A leucine on one helix of the target, a cyanobacterial anti-sigma factor antagonist, was a meeting point for side chains of the starting design, a three-helix minibinder of 79 residues. All structures and outcomes here came from computer prediction, and none was tested at the bench.

Target sequence: MTLTLEHQVILFQPQGRIDLEGGIALSEQMAQVTPQNHQLWIIDLTQVDFMDSSGLVSLVTGLKSARQSGCRLVLCGVQPPVRLVLELTHLDSVFEIFSCYEDIL

Starting binder: MSEEEEYEAIIRRFVKILMSGDEEVLERLAEALKDVFRRFYPKFKKSSPSDYERIREEMKKELLKAFREFLEELERERQ

Predicted structure:
Amino acid sequence: MTLTLEHQVILFQPQGRIDLEGGIALSEQMAQVTPQNHQLWIIDLTQVDFMDSSGLVSLVTGLKSARQSGCRLVLCGVQPPVRLVLELTHLDSVFEIFSCYEDIL
Amino acid sequence: MSEEEEYEAIIRRFVKILMSGDEEVLERLAEALKDVFRRFYPKFKKSSPSDYERIREEMKKELLKAFREFLEELERERQ
Repeated sequence: MTLTLEHQVILFQPQGRIDLEGGIALSEQMAQVTPQNHQLWIIDLTQVDFMDSSGLVSLVTGLKSARQSGCRLVLCGVQPPVRLVLELTHLDSVFEIFSCYEDIL
Repeated sequence: MSEEEEYEAIIRRFVKILMSGDEEVLERLAEALKDVFRRFYPKFKKSSPSDYERIREEMKKELLKAFREFLEELERERQ
């Protein structure tokens, strides 16, 4: 029996505000990664205390791009202001969300 | 149709547009909703837990209004 654990984990840790500028910065960081099938992309939102509609669109665009490339994108560390946004838009049912980074791995 | 059922139906369309829309449509959607997020973030930050449901319901109504207006704009463009 052969056990193979071959996931490359890519961690993004934005800080502060995921608004227009923060969303662009996050998108540029994700664009610098060469996607490989079966990669796990983690966006750790622990230090994010604000997200608006521009930031939300950047997050969704990242999810769509990861899925198109065969990558799995997950969120963790969602703080209350961002959690409200995700719940009201039902995006908490679209994204895989974990309490913290350690719960993913 | 109850208010909650209307919300659910509209939000399902919102998610569909987010997941299927091209970059231009998504940028326009972000602009259409921008002011709702800017108005409600400070209210949530300053609120006590006893206010959360009221603020959540107010934001929900404003999101629906802004999204309905966005949908009407898209429909006019399609003829």

That leucine, target Leu88, lay against binder helix 3. Helix 1 covered target Val60, Thr89, His90 and Leu91, while helix 2 ran from target Val57 past Ser53 and Asp52 to Phe50 and Pro81. Each mutant was built on the reference, the best design up to that point, and compared with it. All mutations were in the binder.

## Mutant 1: E8P and A30N

Glu8 in helix 1 grazed target His90. Ala30 in helix 2 lay against target Ser53 and Val57, with a backbone hydrogen bond to Ser53. Judged against the reference, the pair conferred diminished predicted binding. Asn30 added hydrogen bonds to target Ser53 and Ser54 but left Val57, and Pro8 made no lasting contact. Proline may have strained the helix, or the new bonds may not have repaid the cost of burying a polar group.

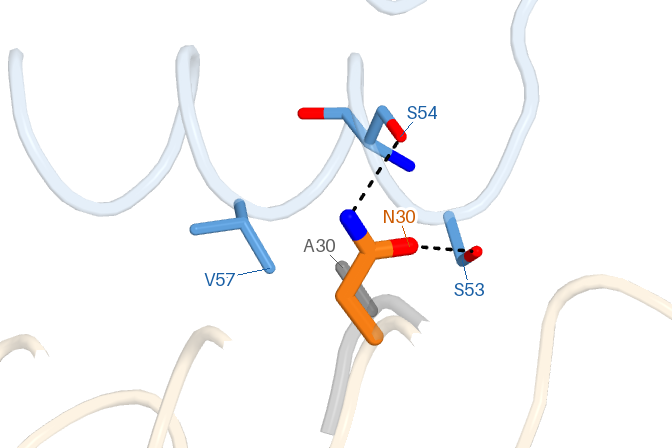
A30N beside target Ser53, Ser54 and Val57, with the old side chain gray, the new one orange and target residues blue. Each close-up shows one of several predicted models, with close polar atoms joined by dashes; some don't hold up in repeat predictions, and the text doesn't count them.

## Mutant 2: Y7I and S20Y

Tyr7 in helix 1 hydrogen-bonded to the backbone of target Leu88, and Ser20 only brushed target Lys64. With both mutations introduced, the computed verdict for binding was essentially no change. Ile7 lost the bond and Tyr20 remained marginal, which suggested that the Tyr7 bond was dispensable.

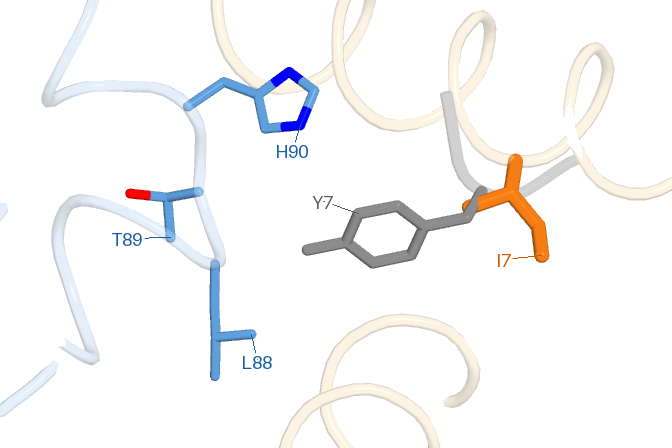
Y7I near target Leu88, Thr89 and His90.

## Mutant 3: L26H and F37I

In helix 2, Leu26 rested on target Val57, and Phe37 on target Asp52, Ser53 and Val85. After these mutations, the modelled binder held the target more loosely than the reference did. Both new residues kept the same partners, and binder Arg38 even gained a salt bridge to target Asp52, so the contacts did not explain the loss. Histidine may have suited a valine poorly, or isoleucine may have filled less space than the ring.

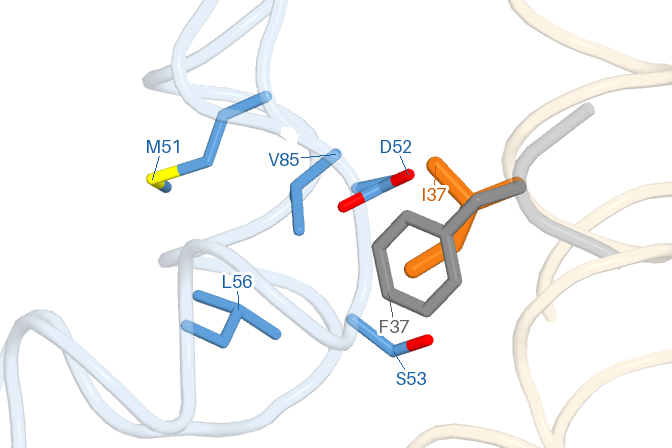
F37I among target Asp52, Ser53, Leu56 and Val85.

## Mutant 4: E8R and R56W

Glu8 lay at the fringe of target His90. Arg56 in helix 3 stretched over target Leu84 and Leu88 and formed a salt bridge with Glu87. The mutant showed reduced predicted binding. Arg8 stayed peripheral, while Trp56 kept only Leu88. A rigid ring probably could not replace a flexible chain offering both nonpolar surface and a terminal charge.

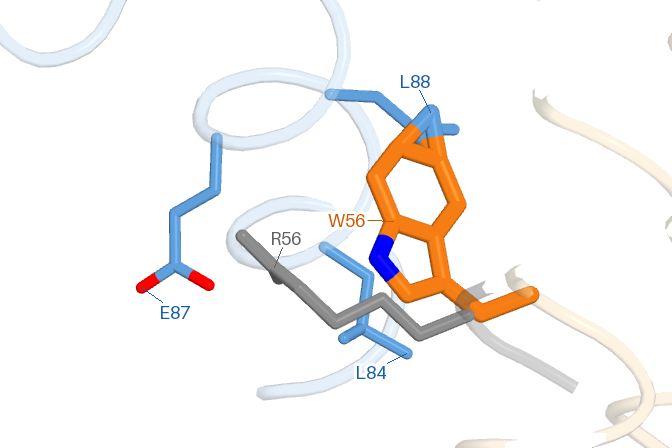
R56W beside target Leu84, Glu87 and Leu88.

## Mutant 5: M59I and L63R

Binder Met59 and Leu63, a turn apart in helix 3, both pressed on target Leu88. When the mutations were applied, predicted binding went down sharply. No reliable bound arrangement emerged, so new contacts could not be read. A charge at a hydrophobic position may have disturbed the interface or the binder's own core, though Ile59 could also have contributed.

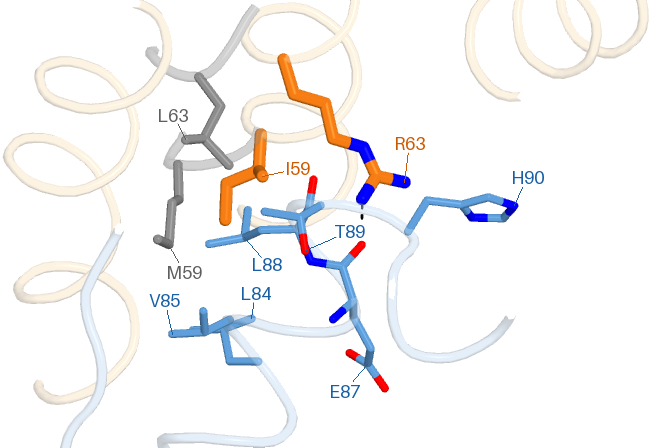
L63R and M59I near target Leu84, Val85, Leu88 and Thr89.

## Mutant 6: Y7R and L63K

Binder Tyr7 and Leu63 met target Leu88 at its backbone and through packing, respectively. Relative to the reference, the pair conferred greatly diminished predicted binding. Again the binder could not be placed with confidence. Since mutant 2 had tolerated losing Tyr7, the charge at position 63 was the likelier cause.

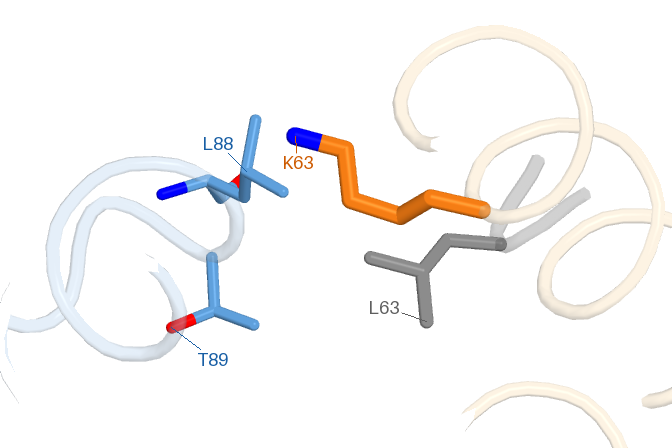
L63K overlaid on the reference's pose, near target Leu88 and Thr89.

## Mutant 7: K60R and L63P

Binder Lys60 and Leu63 both leaned on target Leu88 from helix 3. The computed verdict on these mutations was severe impairment. Pro63 still touched Leu88, but Arg60 hardly did, and binder Phe14 and Leu26 lost target Thr89 and Val57. Proline lacks the amide hydrogen that a helix needs, and may have distorted the bundle.

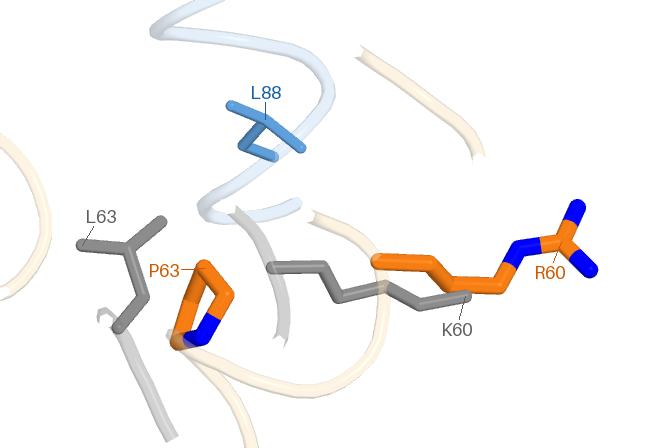
L63P and K60R beside target Leu88.

## Mutant 8: L26M and Y41A

Leu26 covered target Val57. Tyr41, further along helix 2, lay on target Asp49 and Phe50 and hydrogen-bonded to the Asp49 backbone. After the mutations, the binder was predicted to hold on about as tightly as the reference. Met26 kept Val57, Ala41 kept only Phe50, and binder Arg56 lost its salt bridge. Apparently neither the tyrosine nor that bridge was essential.

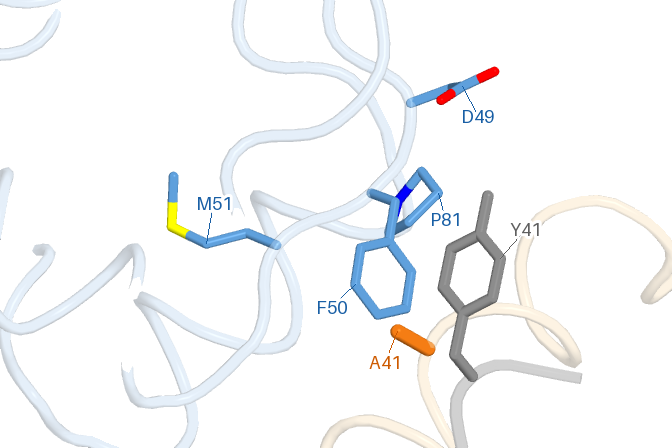
Y41A near target Asp49, Phe50, Met51 and Pro81.

## Mutant 9: A30Y and R56V

Ala30 sat close against target Ser53 and Val57, while Arg56 spanned target Leu84, Glu87 and Leu88. This mutant showed much reduced predicted binding and no trustworthy docked structure. Tyrosine was plausibly too large for the alanine's space, and valine too short to do the arginine's work; the two effects could not be separated.

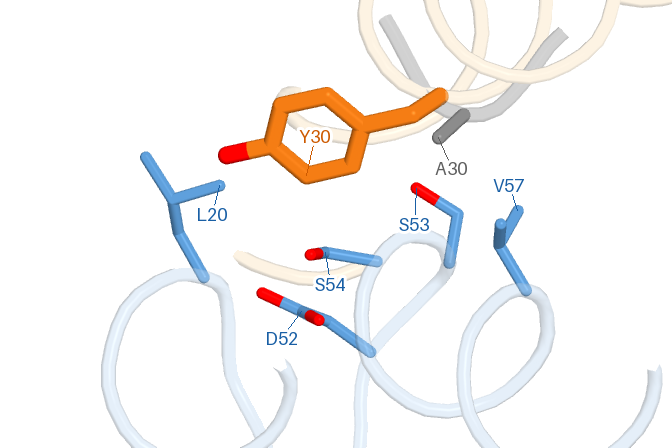
A30Y beside target Asp52, Ser53, Ser54 and Val57.

## Mutant 10: L26M and F37H

Leu26 contacted target Val57, and Phe37 lay across target Asp52, Ser53 and Val85. With the pair applied, computed binding fell steeply. Both positions kept their partners, and His37 added a hydrogen bond to the target Ser53 backbone. Because L26M had been tolerated in mutant 8, suspicion fell on His37, whose smaller, polar ring probably suited this spot less well.

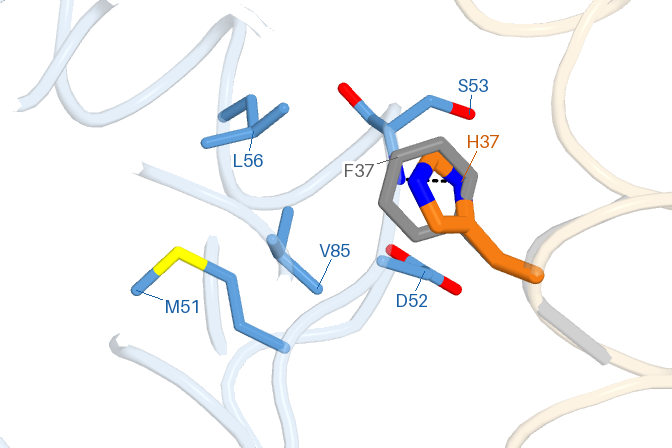
F37H among target Asp52, Ser53, Leu56 and Val85.

## Mutant 11: F14M and F44M

Phe14 in helix 1 touched target Thr89, and Phe44 in helix 2 covered target Pro80, Pro81 and Leu84. Set against the reference, the mutations conferred no appreciable change in predicted binding. Met14 kept Thr89, while Met44 kept only Leu84. A flexible nonpolar chain seemed adequate at both positions.

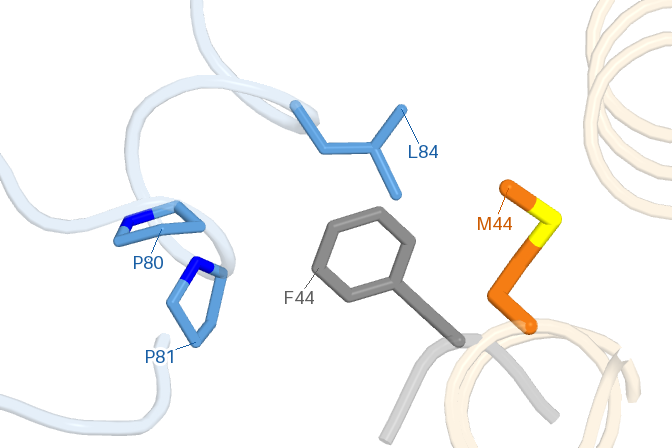
F44M near target Pro80, Pro81 and Leu84.

## Mutant 12: I11L and L18D

In helix 1, Ile11 rested on target Thr89 and His90. Leu18 nestled against target Val60 and Leu91, its backbone bonded to Lys64. The computed verdict was a large impairment, with no dependable model of the complex. I11L was conservative, so the likelier cause was the cost of stripping water from Asp18 between nonpolar residues.

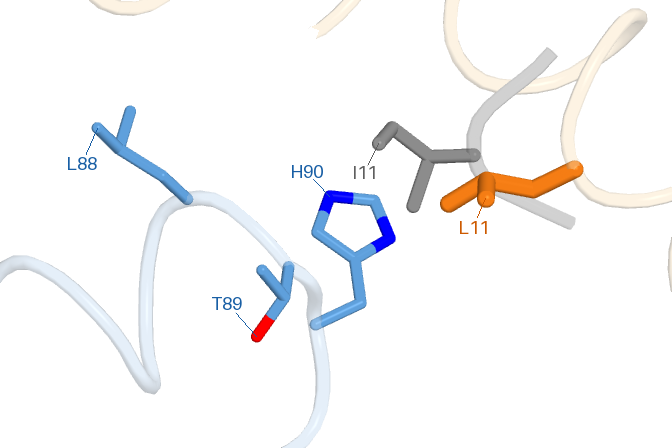
I11L overlaid on the reference's pose, near target Leu88, Thr89 and His90.

## Mutant 13: Y7I and M19L

Tyr7 bonded to the target Leu88 backbone, and Met19 in helix 1 reached target Leu63 and Val94. After these mutations, the modelled grip was about as tight as the reference's. Ile7 again made no steady contact. Leu19 left target Leu63 but kept Val94 and gained a backbone bond to Lys64, so a similar hydrophobic side chain appeared sufficient.

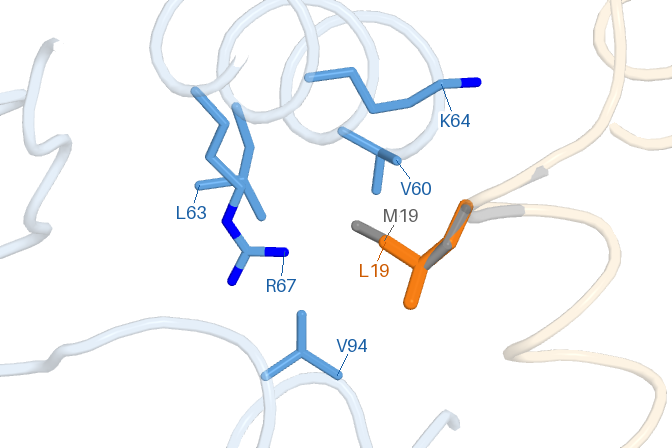
M19L among target Val60, Leu63, Lys64 and Val94.

## Mutant 14: E8N and Y41F

Glu8 skimmed target His90, while Tyr41 lay on target Asp49 and Phe50 with its hydrogen bond to the Asp49 backbone. The mutant showed improved predicted binding and became the reference, carrying both mutations forward.

Asn8 packed against target His90 and hydrogen-bonded to it. Phe41 gave up the tyrosine's bond but added target Met51, Pro81, Val82 and Val85, probably because a ring without a hydroxyl could settle into that nonpolar pocket. Binder Arg38 formed a salt bridge with target Asp52, despite approaching the like-charged Arg17, and binder Lys45 bonded to the Asp49 backbone. Neither mutation was tested alone.

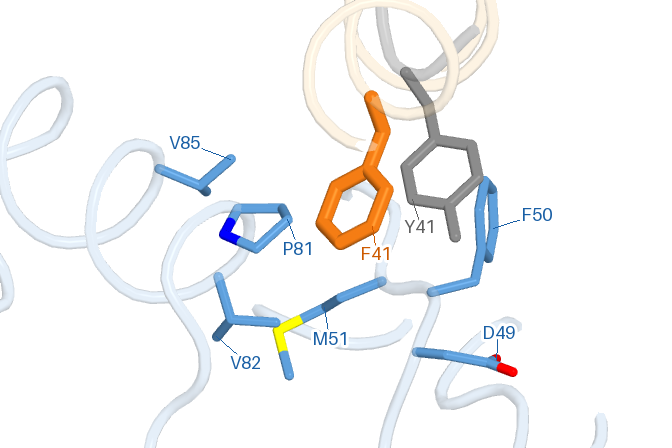
Y41F among target Asp49, Phe50, Met51, Pro81, Val82 and Val85.

## Mutant 15: I55V and R68E

Ile55 and Arg68 in helix 3 had no consistent contact with the target. When both were mutated, predicted binding stayed flat. The replacements also stayed clear of the target, which probably explained why even a charge reversal mattered little.

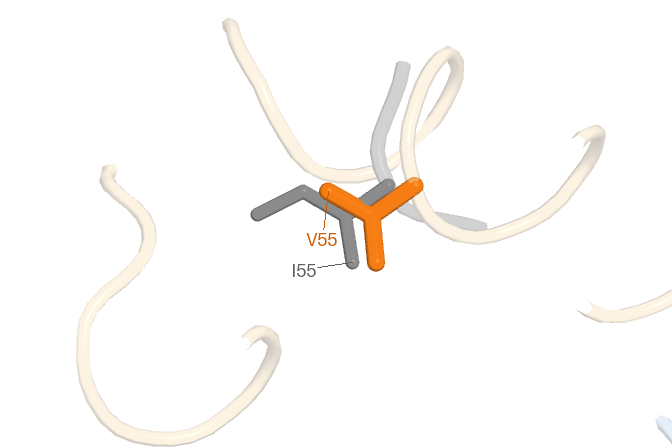
I55V, with no target residue near enough to draw.

## Mutant 16: K34A and R38A

In helix 2, Lys34 made a backbone hydrogen bond to target Ser53, and Arg38 paired with target Asp52 near Arg17. Judged against the reference, the alanines conferred diminished predicted binding. Ala34 only grazed Ser53, Ala38 lost contact, and binder Phe37 and Phe41 let go of target Leu56 and Val82. The long basic side chains may have helped seat the helix and its rings.

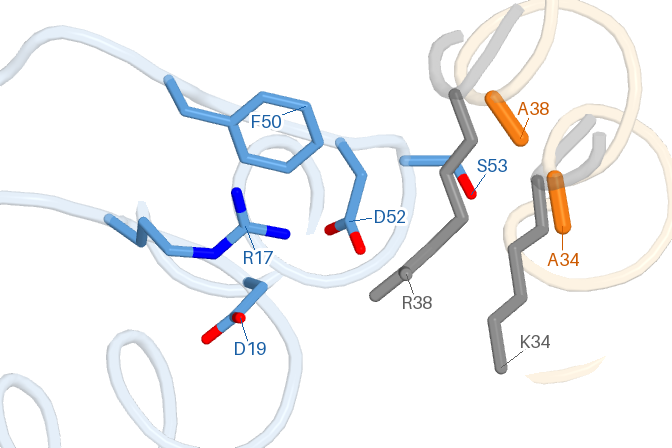
R38A and K34A near target Arg17, Asp19, Asp52 and Ser53.

## Mutant 17: M19N and R38Q

Met19 touched target Val94, and Arg38 held its salt bridge to target Asp52. With these mutations introduced, the computed verdict was impairment. Asn19 lost Val94. Gln38 touched target Phe50 and hydrogen-bonded to Asp52, but without the charge pairing. Either the missing hydrophobic contact or the missing charge could have accounted for the loss.

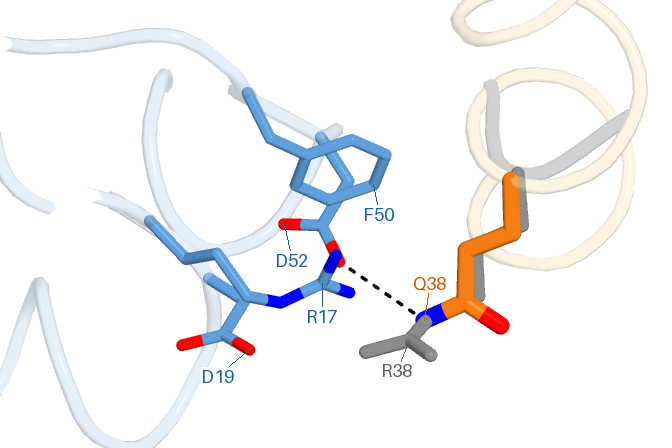
R38Q near target Arg17, Phe50 and Asp52.

## Mutant 18: K34R and M59F

Lys34 bonded through its backbone to target Ser53, and Met59 lay on target Leu88. After the mutations, the binder was predicted to hold on more tightly than the reference, and both were carried forward.

Arg34 and Phe59 kept the same partners. Elsewhere, binder Val15 reached target Leu91, Ala30 reached Ser54, and Met19 gained a backbone bond to Lys64. A broader ring against Leu88 may have seated the bundle better, but Arg34 could equally have contributed.

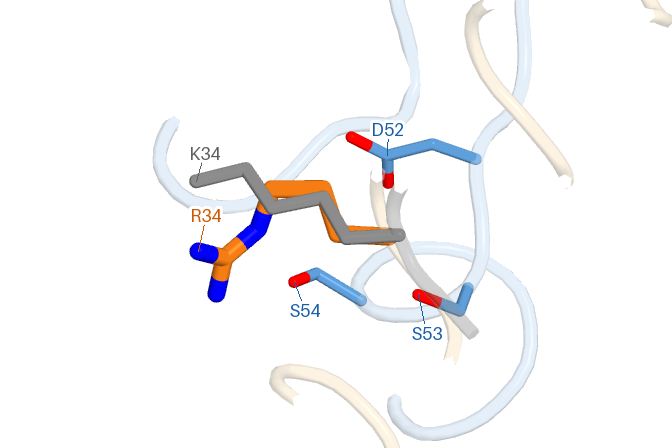
K34R beside target Asp52, Ser53 and Ser54.

## Mutant 19: I11M and F44W

Ile11 contacted target Thr89 and His90, while Phe44 by now covered target Pro81, Leu84, Val85 and Leu88. The mutant showed essentially unchanged predicted binding and was not kept. Met11 retained only His90, and Trp44 traded Val85 and Leu88 for Pro80. The larger ring seemed to shift the packing without improving it.

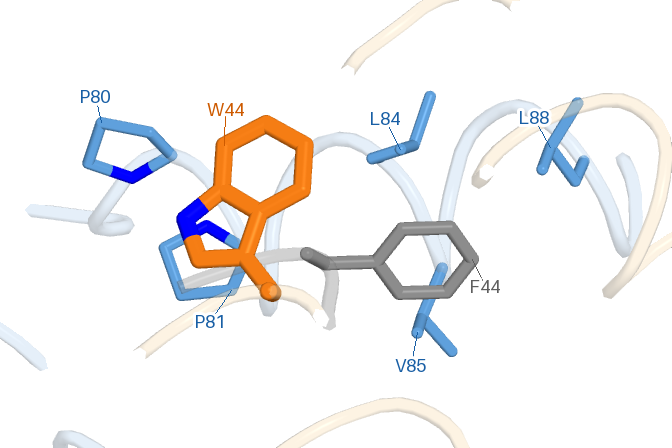
F44W near target Pro80, Pro81, Leu84, Val85 and Leu88.

## The final design

The best design was mutant 18, carrying E8N, K34R, Y41F and M59F. Its predicted binding was far better than the starting design's, and its interface was modelled with confidence.

Final binder: MSEEEEYNAIIRRFVKILMSGDEEVLERLAEALRDVFRRFFPKFKKSSPSDYERIREEFKKELLKAFREFLEELERERQ

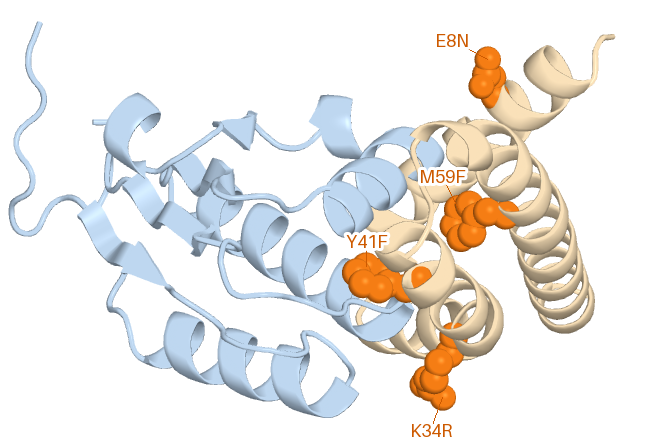
The final complex, with the target pale blue, the binder pale orange and side chains that differ from the start as orange spheres.

## What this target wanted

The predictions favored broad nonpolar coverage, although paired mutations left individual credit uncertain. Binder Phe37, Phe41 and Phe44 covered the surface around target Phe50, Pro81 and Val85. Phenylalanine fared best at 37 and was part of a gain at 41, while 44 accepted methionine or tryptophan. Target Leu88 was met by binder Phe59 and the long stems of Arg56 and Lys60. Binder Leu18 and a hydrophobic residue at 19 suited target Val60, Leu91 and Val94, and positions 11, 14 and 26 tolerated methionine.

Around these patches, the predictions favored a small residue at binder position 30 against target Ser53, long basic residues at 34 and 38 near Ser53 and Asp52, and asparagine at 8 beside His90.

They disfavored mutants with proline in a helix, bulk at binder position 30, polar residues at 19 or 37, or charge at 18 or 63. Binder Leu63 seemed worth keeping even without a steady target contact in the final model, perhaps because it supported the fold. Extra hydrogen bonds were no guarantee of better predicted binding when they came at the expense of nonpolar packing.